The target was UPF0102 protein UV78_C0005G0004 from the Parcubacteria group. Its site consisted of an exposed strand edge, one face of the neighbouring helix and the adjoining loop residues.

Target sequence: MDNQKIAQLGENLACRYLSGHHYRVIKRNLRFREGEIDIMASKKGLLIFVEVKTRTSWQFGYPETAMTDQKKQRLNQAVNRCLYQMDYQGDFRVDLIAIDLRGRQARLRHYQSIEL

Starting binder, a 75-residue miniprotein: VNEYEAFVVDGPKTSLLAFIRRFYDDNGGKVAEITLVDSDGSVLRRYRFSVDSFDEETLERMRELAIELAEEVLQ

The two are predicted to dock like this:
């Protein structure tokens, strides 16, 4: 299974998770010159940008290599561009969903309010 | 961090995802929650069970229960 298909499976699982746990998925795969946003969602009036990281290995603990400083910077730039285009003035949050796939099973960890 | 185990349950015509998480309620009681979700992300069923432990034996029983509950929905 190539890396693009693995990432797509992970994003699909993340969207089904979010929808099943009180989030509204607004849009997926937002692309800007500055970077990309995997998922934009909302919950109780809060706008939430979600980065999805998918791997095919099981690891315990926090995935320290989930985002490099460069990836964090690009995500931050993409979020700011998105907020500007929407003329959005409200509260927002950035989350990470880390998914470990093994066959037809997965472990999903949802880290709310990560720092960029 | 909220942690979930997820797996697919196949039926004769379609499949669904089962999500299992474990948490403590407001009184410190141990809870296992099973959420069954269709292909569109809609919740078909959600169950919460008081459990005595979060050990692997208990998690395995919850997987077995989730499969049984999912198969009932898929039939």
């Amino acid at each position: 299974m190539d890396n693009q298909k693995i990432a797509q499976l992970g994003e699909n699982l993340a969207c089904r998770y979010l929808s099943g746990h009180h989030y509204r998925v607004i849009k997926r795969n937002l692309r800007f010159r500055e970077g990309e946003i995997d998922i934009m969602a909302s919950k109780k009036g809060l706008l939430i940008f979600v980065e999805v990281k998918t791997r095919t290995s099981w690891q315990f603990g926090y995935p320290e290599t989930a985002m490099t400083d460069q990836k964090k910077q690009r995500l931050n730039q993409a979020v700011n561009r998105c907020l500007y285009q929407m003329d959005y003035q409200g509260d927002f949050r950035v989350d990470l969903i880390a998914i470990d796939l093994r066959g037809r099973q997965a472990r999903l960890r949802h880290y709310q309010s990560i720092e960029l | 961090v909220n942690e979930y185990e997820a797996f697919v349950v196949d039926g004769p015509k379609t499949s669904l995802l089962a999500f299992i998480r474990r948490f403590y309620d407001d009184n410190g009681g141990k809870v296992a929650e099973i959420t069954l979700v269709d292909s569109d992300g809609s919740v078909l069923r959600r169950y919460r069970f008081s459990v005595d432990s979060f050990d692997e034996e208990t998690l395995e029983r919850m997987r077995e229960l989730a499969i049984e509950l999912a198969e009932e929905v898929l039939q």

All structures and effects on binding were computed, not measured. Each candidate was built on the baseline, the best design up to that point, and compared with it. Substitutions were always in the binder, and target residues are marked as such.

At the start, the binder's first strand paired with the target's, making backbone hydrogen bonds from N2, Y4, A6 and V8 to target H110, L108, A106 and R104, respectively. L17 and F19, on the second strand, faced the target helix.

Candidate 1 was Y4F/E33N/R46W. Y4 lay against target Y17, H21 and L108, E33 on the third strand had no lasting contact, and R46 on the fourth hydrogen-bonded to the backbone of target G20. With these substitutions, binding was predicted to weaken greatly. No reliable complex emerged. Tryptophan could hardly have reproduced arginine's hydrogen bond, but that loss was not tested separately.

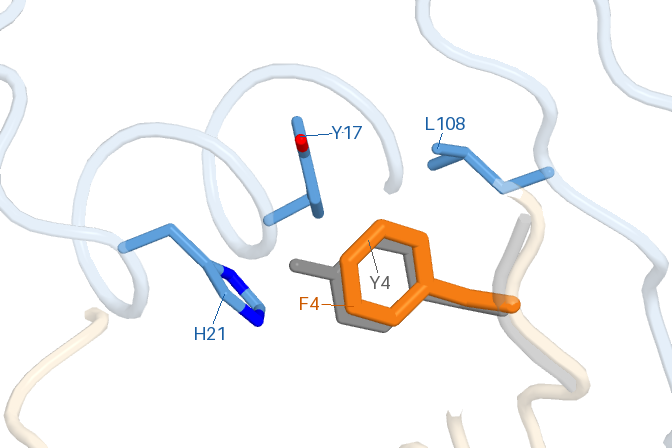
Y4F beside target Y17, H21 and L108, with the old side chain gray, the new one orange and target residues blue. In every panel, a dashed line is a polar contact in that particular model; the text counts only contacts that most of the models share.

Candidate 2, E5M/L16K, changed residues at the margins: E5 grazed target Q105 and A106, and L16 grazed target R16. The pair was predicted to be detrimental relative to the baseline. M5 reached target W58 and R107, and A6 met target L13, so lost packing was not the explanation. Removing an acid and adding a lysine may have suited this arginine-rich site poorly.

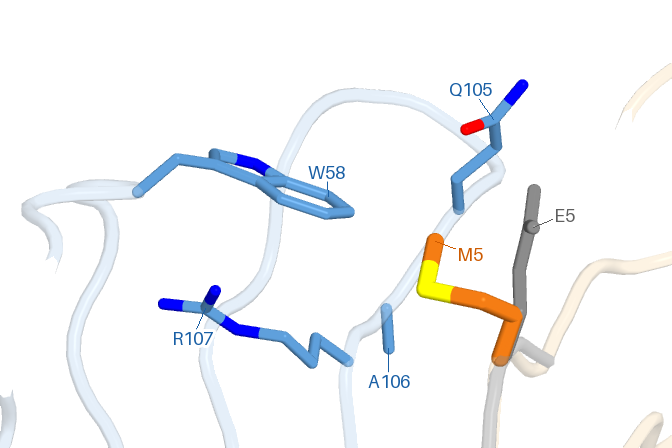
E5M with target W58, Q105, A106 and R107.

Candidate 3 was V8A/V43I. V8 rested against target R104 as well as pairing with its backbone, and loop residue V43 covered target G20. The computed call was far worse. A8 kept only a glancing contact with target R104, while I43 stayed on target G20 and R46 gained a hydrogen bond to target H22. Alanine, smaller and less suited to strands than valine, probably loosened that end of the pairing.

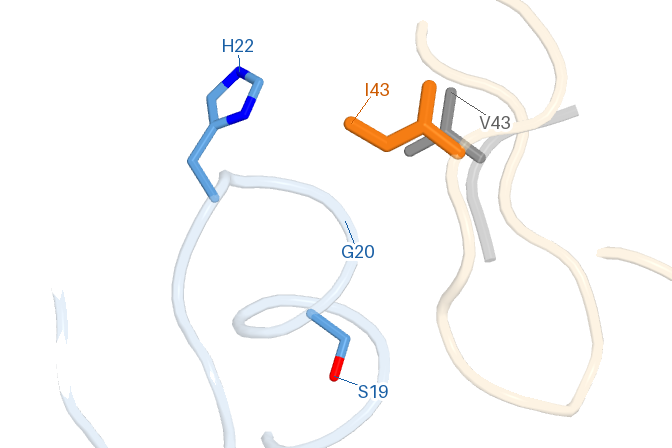
V43I with target S19, G20 and H22.

Candidate 4 was E3Q/Y4V/D38L. E3 lay along target R107 and R109, Y4 met target Y17, H21 and L108, and the loop backbone at D38 hydrogen-bonded to target R16. Once these were introduced, predicted binding weakened. Q3 and L38 preserved their contacts and F19 added one with target R16. V4 kept its backbone pairing, but its side chain reached only target Y17, suggesting that valine left the ring's space underfilled.

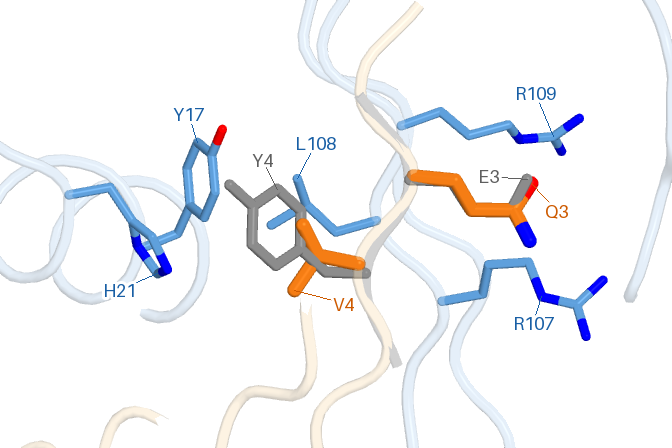
Y4V and E3Q with target Y17, H21, R107, L108 and R109.

Candidate 5, D10S/L17F, replaced the salt-bridge partner of target R104 and a leucine touching target L13 and R16. It was expected to be strongly detrimental, and the binder could not be placed with confidence. Serine's lack of charge or crowding by phenylalanine could each have been responsible.

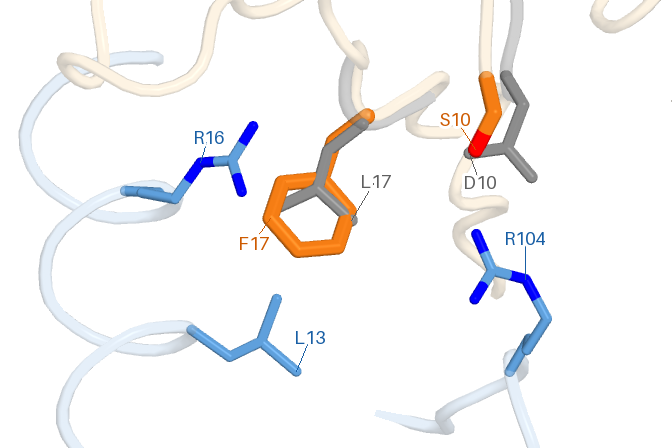
L17F and D10S laid onto the baseline pose, with target L13, R16 and R104.

Candidate 6 was A6L/E33R/G41P. A6 paired with target A106, E33 had no steady partner, and loop residue G41 skimmed target R16, S19 and G20. The prediction came out far worse, with no dependable bound arrangement. Leucine may have crowded the paired strands, although a stiffened loop or the added positive charge was also plausible.

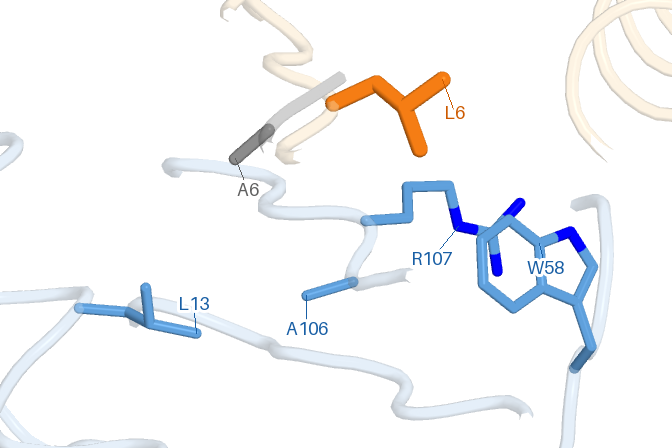
A6L with target L13, W58, A106 and R107.

Candidate 7, L17V/F19M/R46Q, altered the surface facing the target helix. L17 touched target L13 and R16, F19 touched target L13, Y17 and H21, and R46 bonded to target G20. With all three in place, modelled binding fell sharply, and the docking was uncertain. A shorter side chain, a lost ring and a possibly lost hydrogen bond may together have removed too much support.

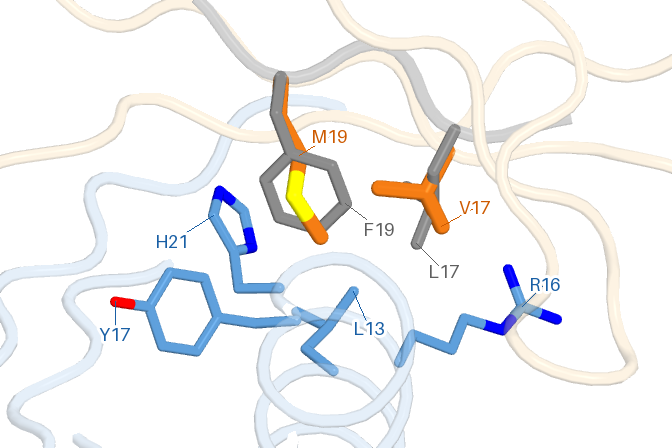
F19M and L17V with target L13, R16, Y17 and H21.

Candidate 8 was E3I/L17V/S39N. E3 contacted target R107 and R109, L17 contacted target L13 and R16, and loop residue S39 only brushed target R16. The set was predicted to be beneficial and became the baseline. I3 lay against the same arginines, V17 kept only target R16, and N39 hydrogen-bonded to that residue. Elsewhere, E5 formed a salt bridge with target R107, A6 met target L13 and F19 met target R16. Asparagine's longer reach and the strand preference of isoleucine and valine may all have helped. L17V was evidently tolerable in this company.

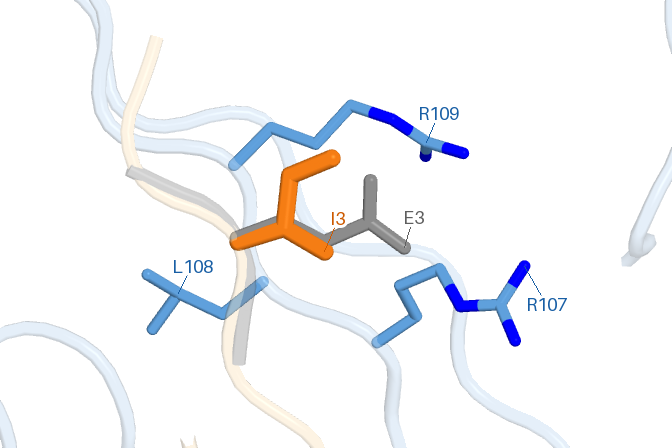
E3I with target R107, L108 and R109.

Candidate 9 was F19S/V43L/R63E. F19 now sat among target L13, R16, Y17 and H21, V43 covered target G20, and R63 on the binder's helix grazed target Q105. The computed verdict was far worse, and no convincing complex formed. Exchanging a central ring for a small polar group seemed the likeliest cause, though it was not isolated.

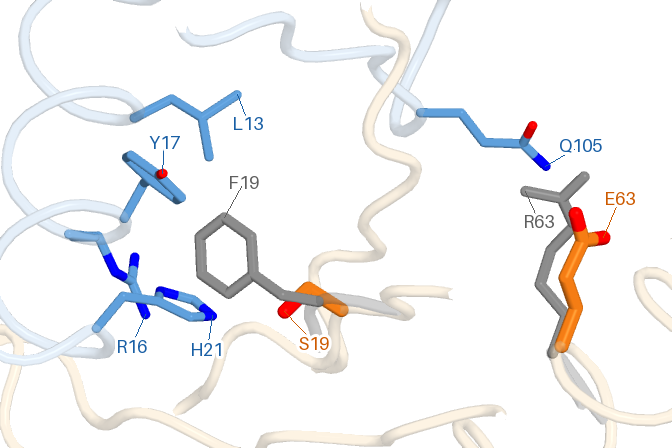
F19S and R63E laid onto the baseline pose, with target L13, R16, Y17, H21 and Q105.

Candidate 10, A6S/F7W, changed neighbours in the first strand. A6 touched target L13 while pairing with target A106, and F7 leaned on target Q105. When both were substituted, predicted binding dropped steeply, leaving the binder's position unresolved. A hydroxyl may have been unwelcome beside the target leucine, or tryptophan may have been too bulky.

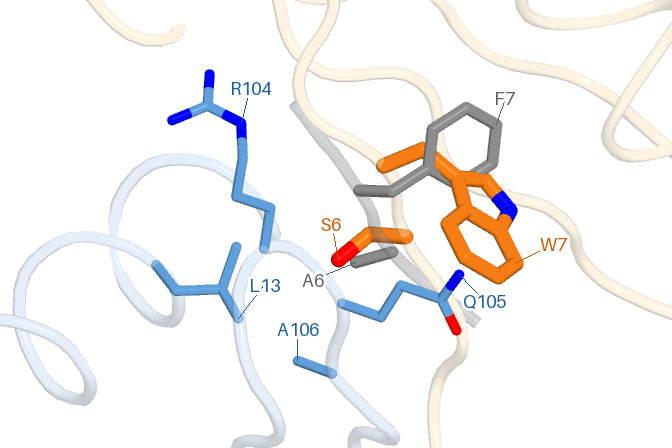
A6S and F7W laid onto the baseline pose, with target L13, R104, Q105 and A106.

Candidate 11 was A6Q/T35S. A6 occupied the space beside target L13, and T35 on the third strand touched target H21. The pair was modelled as highly detrimental and gave no trustworthy pose. Glutamine, like leucine and serine before it, may have fitted poorly in a tight nonpolar space, although the loss of threonine's methyl group could also have mattered.

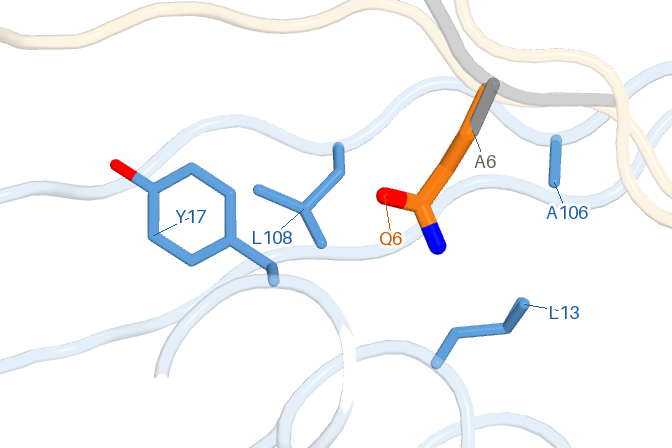
A6Q with target L13, Y17, A106 and L108.

Candidate 12, F7L/V17W, replaced residues resting on target Q105 and R16, respectively. The predicted call was far worse. L7 still met target Q105 and W17 reached target L13 and R16, but T35 left target H21, and the backbones of V37 and D38 lost their hydrogen bonds to target R16. The large indole probably displaced these surrounding contacts.

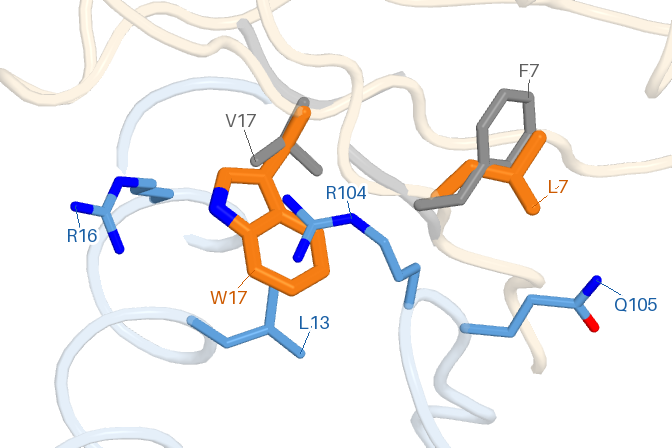
V17W and F7L with target L13, R16, R104 and Q105.

Candidate 13 was E5Q/F19Y/G41V. E5 held the salt bridge to target R107, F19 sat against the target helix, and G41 skimmed target S19 and G20. With these introduced, binding was expected to weaken greatly, and no reliable interface remained to inspect. Possible causes were the neutralised acid, a buried tyrosine hydroxyl and strain in a loop that had lost its glycine.

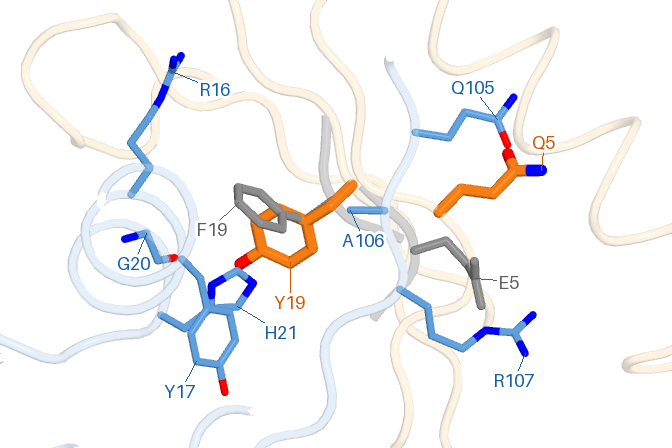
F19Y and E5Q laid onto the baseline pose, with target residues including R16, Y17, H21 and R107.

Candidate 14 was Y4F/F7L. Y4 lay against target Y17, H21 and L108, and F7 against target Q105. The pair was predicted to be beneficial and was carried forward. Both new residues retained those contacts, V17 now reached target L13, and V37 settled against target R16, while R63 came near the similarly charged target R107. Dropping the hydroxyl or trimming position 7 may have let the sheet seat more closely. The result also pointed to the accompanying substitutions as likelier causes of the losses in candidates 1 and 12, though candidate 1 had a different baseline.

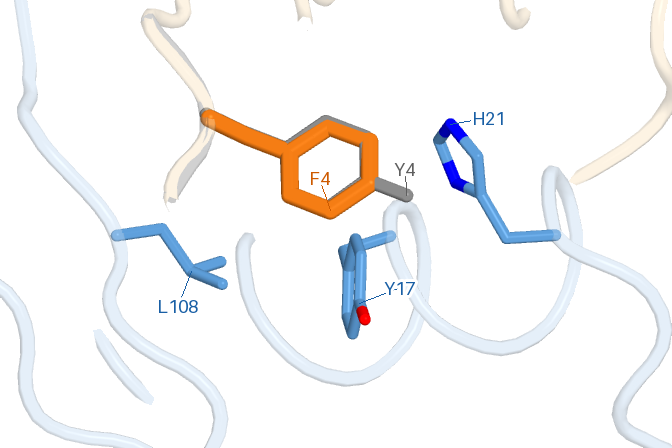
Y4F with target Y17, H21 and L108.

Candidate 15 was N2E/L7M/V8I. N2 paired with target H110, L7 touched target Q105, and V8 both paired with and rested on target R104. The computed call was better, making this the baseline. E2 and I8 kept their predecessors' contacts, while M7 only brushed target R104 and Q105. The contacts did not explain the gain, although extra negative charge near a basic surface or a fuller branched side chain at position 8 might have contributed.

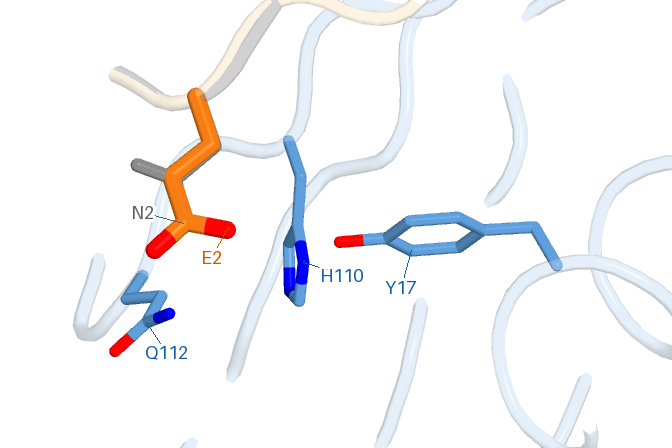
N2E with target Y17, H110 and Q112.

Candidate 16 was I3M/A6G. I3 lay on target R107, and A6 touched target L13 and paired with target A106. With both changed, predicted binding weakened greatly, and the complex was poorly defined. Glycine removed the methyl group that met the target leucine, and both substitutions may have made the strand less stable.

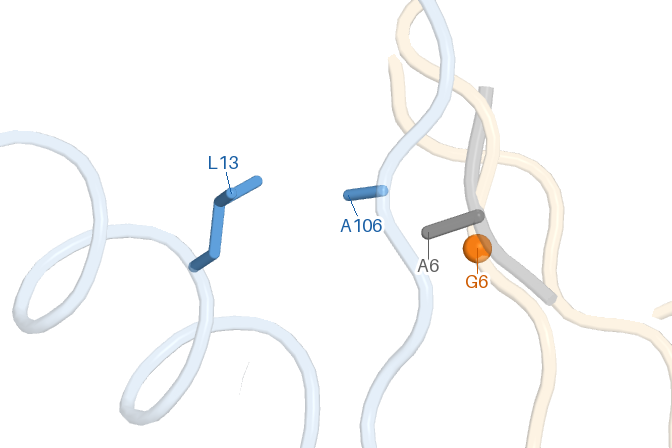
A6G with target L13 and A106.

The best design overall was candidate 15, which carried N2E/E3I/Y4F/F7M/V8I/L17V/S39N. It was predicted to bind far better than the starting binder, with a confidently modelled interface.

Final sequence: VEIFEAMIVDGPKTSLVAFIRRFYDDNGGKVAEITLVDNDGSVLRRYRFSVDSFDEETLERMRELAIELAEEVLQ

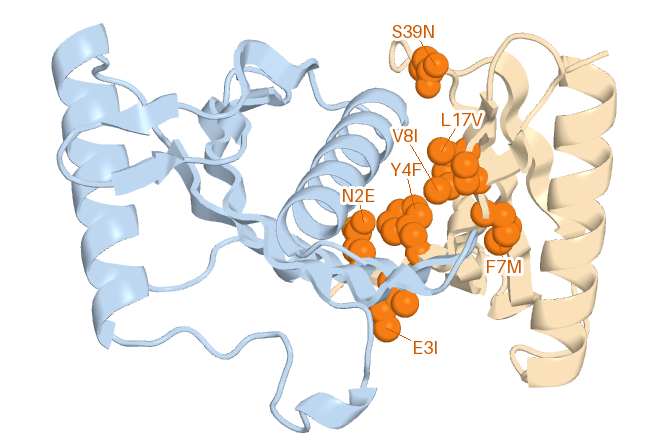
The whole final complex, with the target pale blue, the binder pale orange and side chains that differ from the start as orange spheres.

Overall, the predictions favoured a binder strand paired to the target's edge through positions 2, 4, 6 and 8. The preferred side chains were an aromatic ring at 4 against target Y17, H21 and L108, alanine at 6 beside target L13, and branched hydrophobic residues at 3 and 8. Acids at 5 and 10 met target R107 and R104, while position 7 accepted several nonpolar residues. Against the target helix, the predictions favoured phenylalanine at 19, a modest aliphatic residue at 17, and hydrogen bonds from N39 to target R16 and from R46 to target G20.

The disfavoured candidates included those that replaced A6 or F19, shrank position 4 to valine or 8 to alanine, put an aromatic ring at 17, or removed R46 or the acids at 5 and 10. Because every substitution was tested alongside others, these preferences remained inferences from combinations.